A nanobody against the antibiotic biosynthesis monooxygenase of Lichenicoccus roseus

Target sequence: MLEVAVEHKAEFLEMCRLDSVGSTTSEPGCRQFDLLTSDEAPDEVVLFEVYDDKSAFDHHLTTPHYKTFAAAVERLGVKERRVRFLNRHNL

Starting nanobody, numbered sequentially along the chain: QVQLQESGGGLVQAGGSLRLSCAASGSGFSFEIMGWYRQAPGKQRELVAVIMDDFIYYADSVKGRFTISRDNAKNTVYLQMDSLRPEDTAVYYCNALESGGTIREYWGQGTQVTVSS

The two are predicted to dock like this:
């Protein structure tokens, strides 16, 4: 879960879309990359990402589209409030 | 010291075209990520296009009208802007990322694009 000031939210969502499109089209190990927001918490953005394994996630962190997103996180003062690594038990 | 220099801005009528260029100097290596952002008066800076080795991204507002390209031998990125509209009026900024351990982001000084109706 990521927190961004409302005044930067539109730009941040654009950068999230860039990362999502790059991940789902250029990374064989990325199965799903969803951008989620909540009407109840307008400053929150949730990224739901699914990778084949940890190695696929580590590869994601080396990609140009991730680096572009990461630079935006820093520039826009985005805060990573919660990061969870989960195992999927259903297909 | 890395420097980015934009050129090609100016005044053009709606429906017209401009080609922006941005040359990077001072780093000695090609950037794997270069892009264009713009800022209209009274608005926040917004993404226009980003070119990466394996992927090109366009903001929805410019898709089909703008084309980003680059010449790696010259460390230069281009933005071909066609079918220009008054809402494209902004200062256009070149952006480059250098990733050698820590991601470093570099910005040009900007070039003015004005689209008259």

All structures and binding outcomes here are predictions from computed models of the complex, and none was measured.

The first variant combined I33T in CDR1 with S99F, T102P and E105W in CDR3, and the modelled interaction got stronger. The binder's E105 had formed a salt bridge with target R75, whereas W105 lay against target A71, A72 and R75 and hydrogen bonded to the A71 backbone. Small alanines leave room on a helix for a broad ring, which may explain the fit. Binder position 33 traded contact with target P64 for packing and a hydrogen bond with target T68. F99 kept the serine's contact with target K67 but not its hydrogen bond, and position 102 made no steady contact before or after. No single edit could be credited, and all four were carried forward.

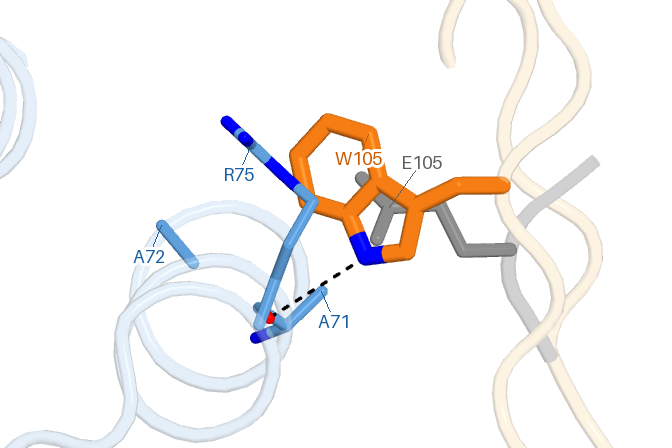
E105W beside target A71, A72 and R75, with the old side chain in gray, the new one in orange and target residues in blue. These views use one predicted model apiece and draw its polar contacts as dashes; the discussion ignores those that don't recur across predictions.

M52L and Y57V, both in CDR2, weakened the modelled interaction. The binder's L52 still touched target L18, P64 and H65 but did not reach T68 as methionine had. V57 remained against target E14, R17 and L18 but had no hydroxyl for the hydrogen bond to E14. Binder E32 also lost its salt bridge with target K67. Any of these losses could have mattered, and the edits were dropped.

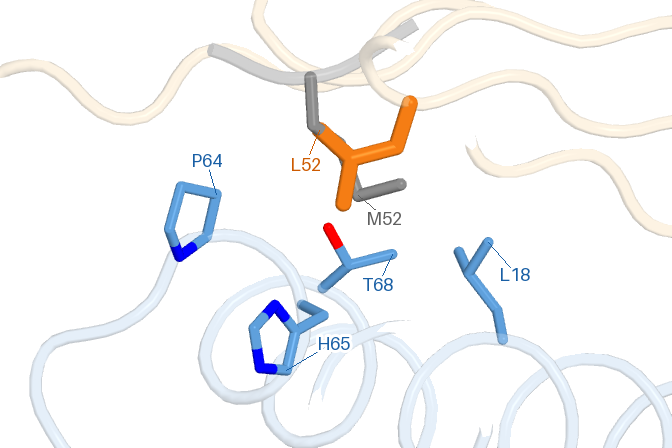
M52L with target L18, P64, H65 and T68.

A59V alone made the nanobody more likely to bind, by the model. This CDR2 alanine had only grazed target E14, and the larger valine rested against it, probably filling a small gap. The binder's framework Y37 also gained a hydrogen bond to target E11. V59 joined the best design so far.

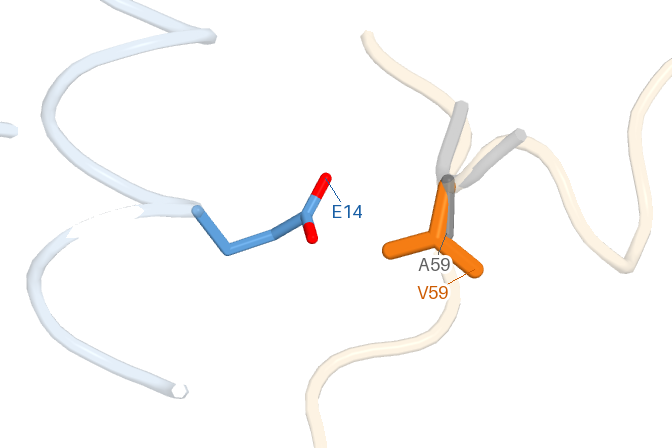
A59V next to target E14.

With M52I, D53S, Y57L and F99V, the modelled interaction became much weaker. The binder's L57 kept target R17 and L18 but lost E14 entirely, and V99 no longer held contact with target K67. The salt bridge from binder E32 to K67 went too. I52 touched the same residues as methionine, and position 53 stayed marginal. The shorter side chains at 57 and 99 were plausible causes, and the variant was set aside.

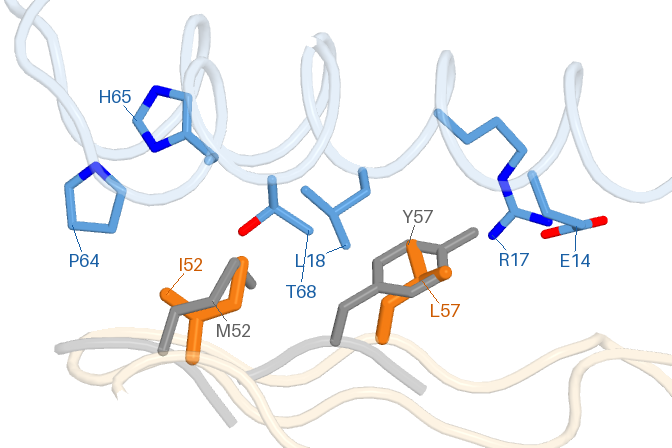
M52I and Y57L with target E14, R17, L18, P64, H65 and T68.

The pair F55N and F99E left the nanobody far less likely to bind, by the model, and neither was kept. The binder's F55, in CDR2, had covered target V21 and G22, and F99 had leaned on target K67. The variant had no reliable placement, so new contacts could not be read. Swapping both rings for polar groups may have removed too much nonpolar surface.

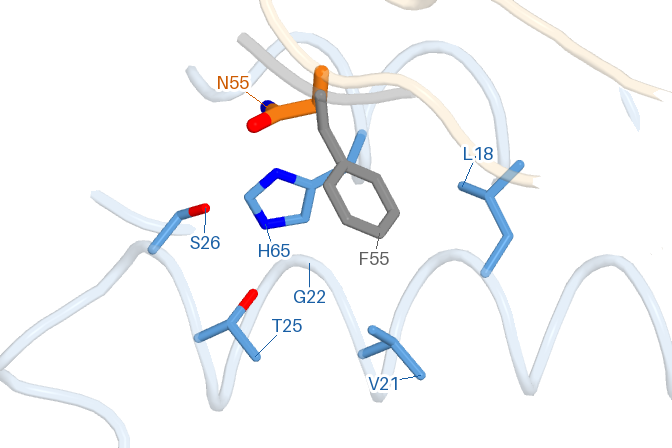
F55N laid onto the earlier design's pose, near target L18, V21, G22, T25, S26 and H65.

Four CDR2 edits, D54G, F55L, Y57F and V59A, weakened the modelled interaction sharply. The binder's D54 had touched target P64 and hydrogen bonded to H65, and glycine did neither. L55 lay against target G22 and H65 rather than V21 and G22. F57 lost its hold on target E14, and A59 barely reached that residue. Loosening around both E14 and H65 could account for the result, and the set was discarded.

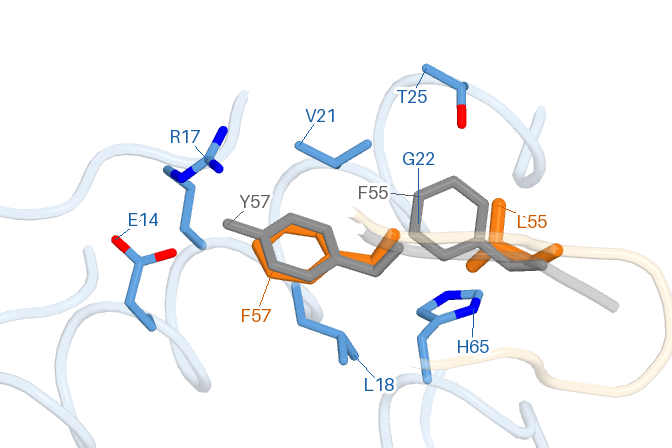
Y57F and F55L with target E14, R17, L18, V21, G22, T25 and H65.

Binding was also predicted to be far less likely with T33D, Y57F, V59A and I103V, which were not retained. No dependable complex emerged. The edits put a charge where the binder had met target T68, again removed the hydroxyl and valine facing target E14, and shortened the side chain on target A71. Their effects could not be separated.

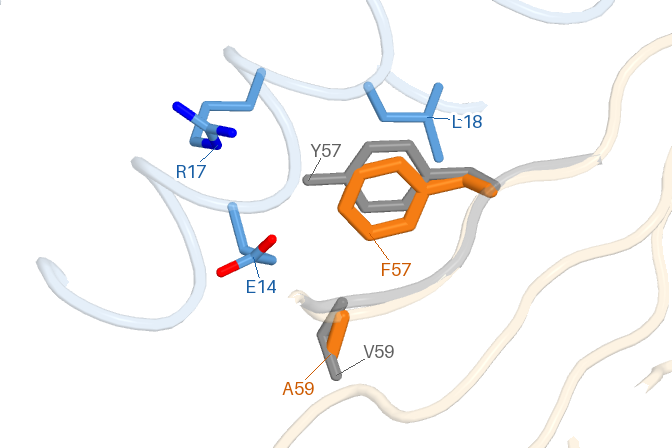
Y57F and V59A laid onto the earlier design's pose, near target E14, R17 and L18.

D54E with F99L produced a much weaker modelled interaction. The binder's E54 kept the aspartate's charge but made no steady contact with target P64 or H65, suggesting that charge alone was not enough there. L99 still touched target K67, although binder E32 lost its salt bridge to that lysine. Both edits were left behind.

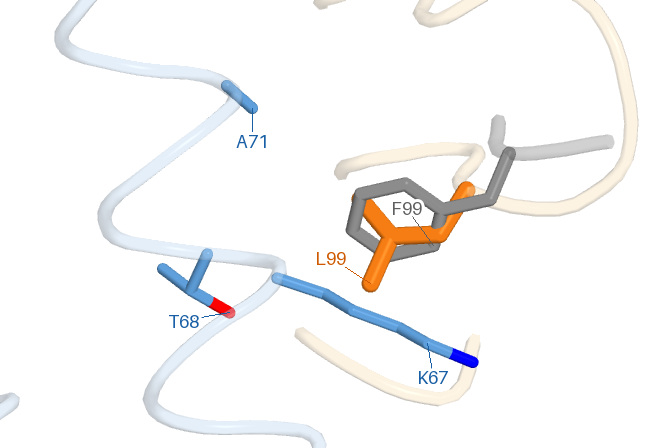
F99L with target K67, T68 and A71.

Reverting one position, W105E, weakened the modelled interaction. The glutamate regained its salt bridge with target R75 but gave up the packing on A71 and A72 and the backbone hydrogen bond. Binder E32 and Y37 also lost their links to target K67 and E11. This isolated edit suggested that covering the helix was worth more than pairing with the arginine's charge, and W105 stayed.

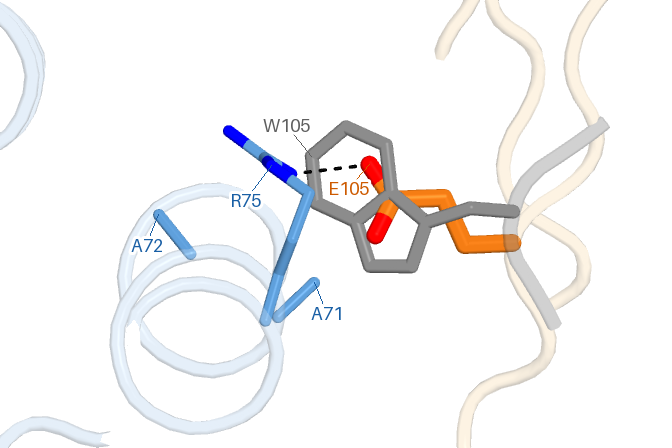
W105E beside target A71, A72 and R75.

A variant with D54Y, Y57W, F99I and W105T was less likely to bind, by the model. Its CDR2 contacts grew: binder Y54 reached target S26 and hydrogen bonded to the H65 backbone and side chain, while W57 kept the bond to target E14 and added V21. In CDR3, however, I99 lost target K67 and T105 only brushed A71. The CDR3 losses may have outweighed any gain, and none of the edits was adopted.

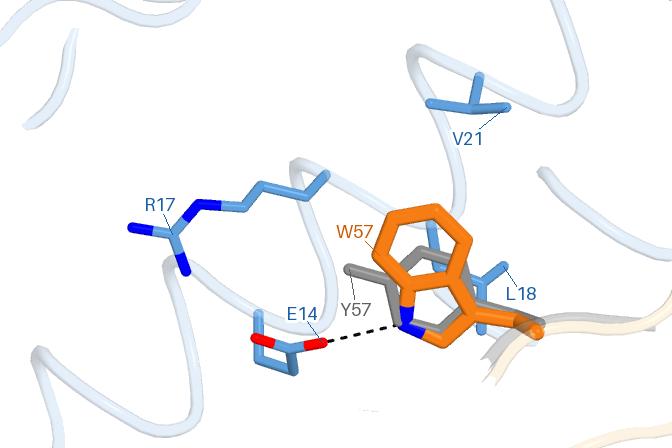
Y57W with target E14, R17, L18 and V21.

On its own, Y57E made binding far less likely in the model, which could no longer place the nanobody with confidence. The tyrosine had hydrogen bonded to target E14 and spread across R17 and L18. Glutamate removed that ring and presumably brought a negative charge close to E14, despite the positive R17 nearby. Y57 was retained.

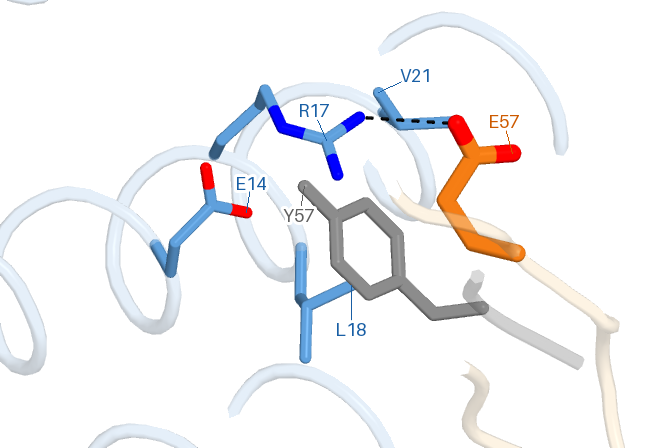
Y57E with target E14, R17, L18 and V21.

G100D left the modelled interaction essentially unchanged. Neither glycine nor aspartate at this CDR3 position made steady contact with the target, which probably explained the indifference. The best design so far kept its glycine.

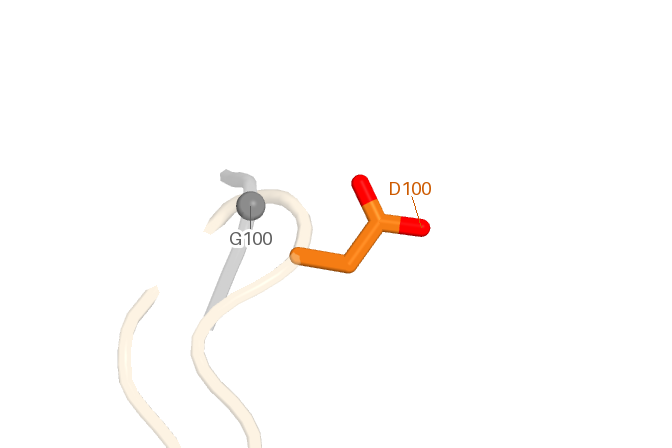
G100D, with no target residue close enough to be drawn.

The modelled interaction got weaker with M52I alone. Methionine had spanned target L18, P64, H65 and T68, whereas isoleucine touched only P64 and T68. The neighbouring binder D54 lost its contacts with P64 and H65, and binder E32 lost its salt bridge. A long, flexible side chain seemed to fit this site better than a branched one, so M52 remained.

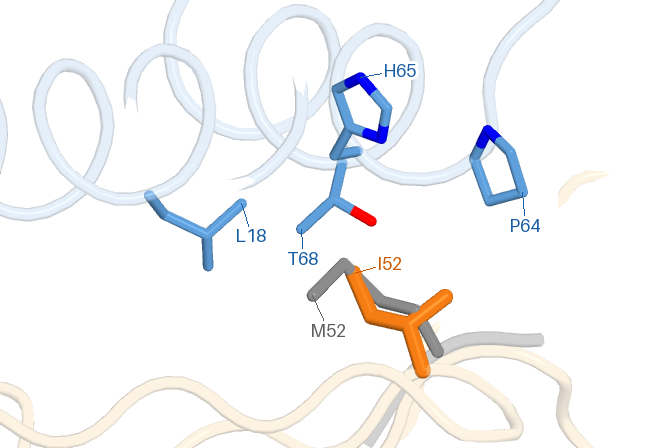
M52I with target L18, P64, H65 and T68.

V50T, F55K and V59I in CDR2, together with L97Y in CDR3, made the nanobody much less likely to bind, by the model. Without a trustworthy pose, the cause was uncertain. The first two edits put polar or charged groups where the binder had covered target L18, V21 and G22, and the others added bulk against target E14, T68 and A71. All were dropped.

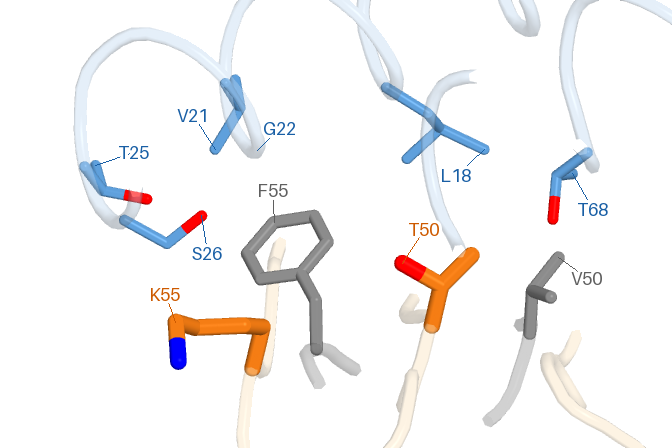
F55K and V50T with target L18, V21, G22, T25, S26 and T68.

For F55L, Y57P, F99P and I103Y, predicted binding was far weaker, and no convincing complex formed. The prolines replaced the binder's rings on target E14, R17, L18 and K67 and may also have distorted the backbone. Y103 added bulk where isoleucine had met target A71. The variant was rejected without revealing which edit was responsible.

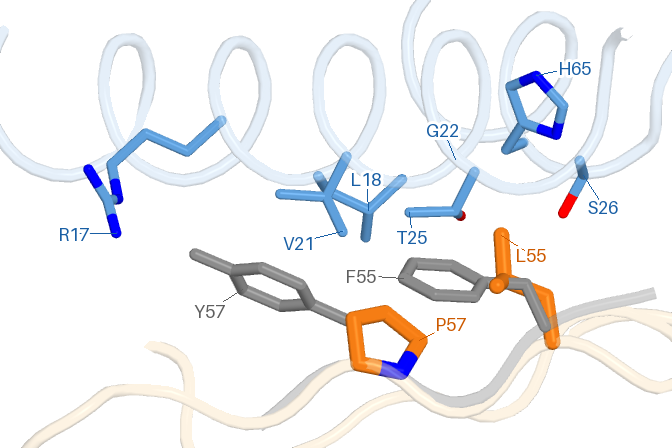
F55L and Y57P laid onto the earlier design's pose, near target R17, L18, V21, G22, T25, S26 and H65.

F55L paired with L97I strengthened the modelled interaction. The binder's L55 sat on target L18 and G22 instead of V21 and G22. I97 kept target A71 and released T68, which binder F99 now touched. This modest repacking did not clearly explain the gain or assign it to either edit. It did suggest that the earlier losses with F55L owed more to the accompanying edits. Both were kept.

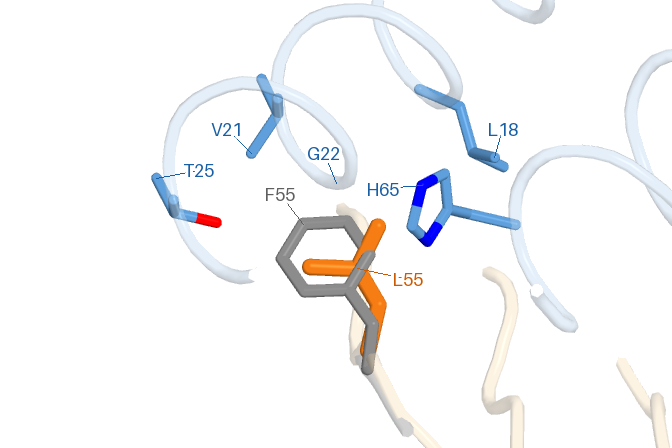
F55L with target L18, V21, G22, T25 and H65.

The best design overall carried I33T, F55L, A59V, L97I, S99F, T102P and E105W. Its interface was modelled with confidence, and it was predicted to be far more likely to bind than the starting nanobody.

Final sequence: QVQLQESGGGLVQAGGSLRLSCAASGSGFSFETMGWYRQAPGKQRELVAVIMDDLIYYVDSVKGRFTISRDNAKNTVYLQMDSLRPEDTAVYYCNAIEFGGPIRWYWGQGTQVTVSS

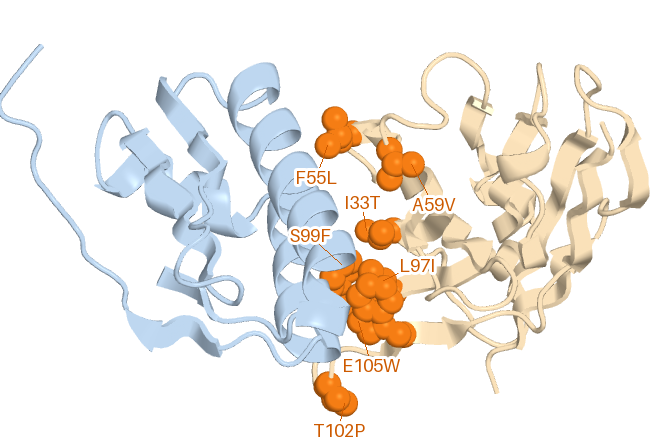
The whole final complex, with the target in pale blue, the binder in pale orange and the side chains that differ from the start as orange spheres.

The predictions favored a binder that covered two helical stretches of the target with nonpolar side chains and well-placed hydrogen bonds. Along target E14 to G22, they favored binder Y57 for its ring and its bond to E14, valine at 59, and hydrophobic residues at 50 and 55. Along target P64 to R75, they favored the flexible M52 and the broad W105, each supported by a single-edit comparison. Binder T33 on target T68, D54 on H65, F99 on K67, and I97 and I103 on A71 completed that surface, although their individual worth was not isolated. Binder E32 and framework Y37 added polar links to target K67 and E11.

The predictions argued against glutamate at binder positions 57 or 105, isoleucine at 52, and alanine at 59. Variants with polar or charged residues at 55, or without phenylalanine at 99, also fared worse in the models, though always alongside other edits.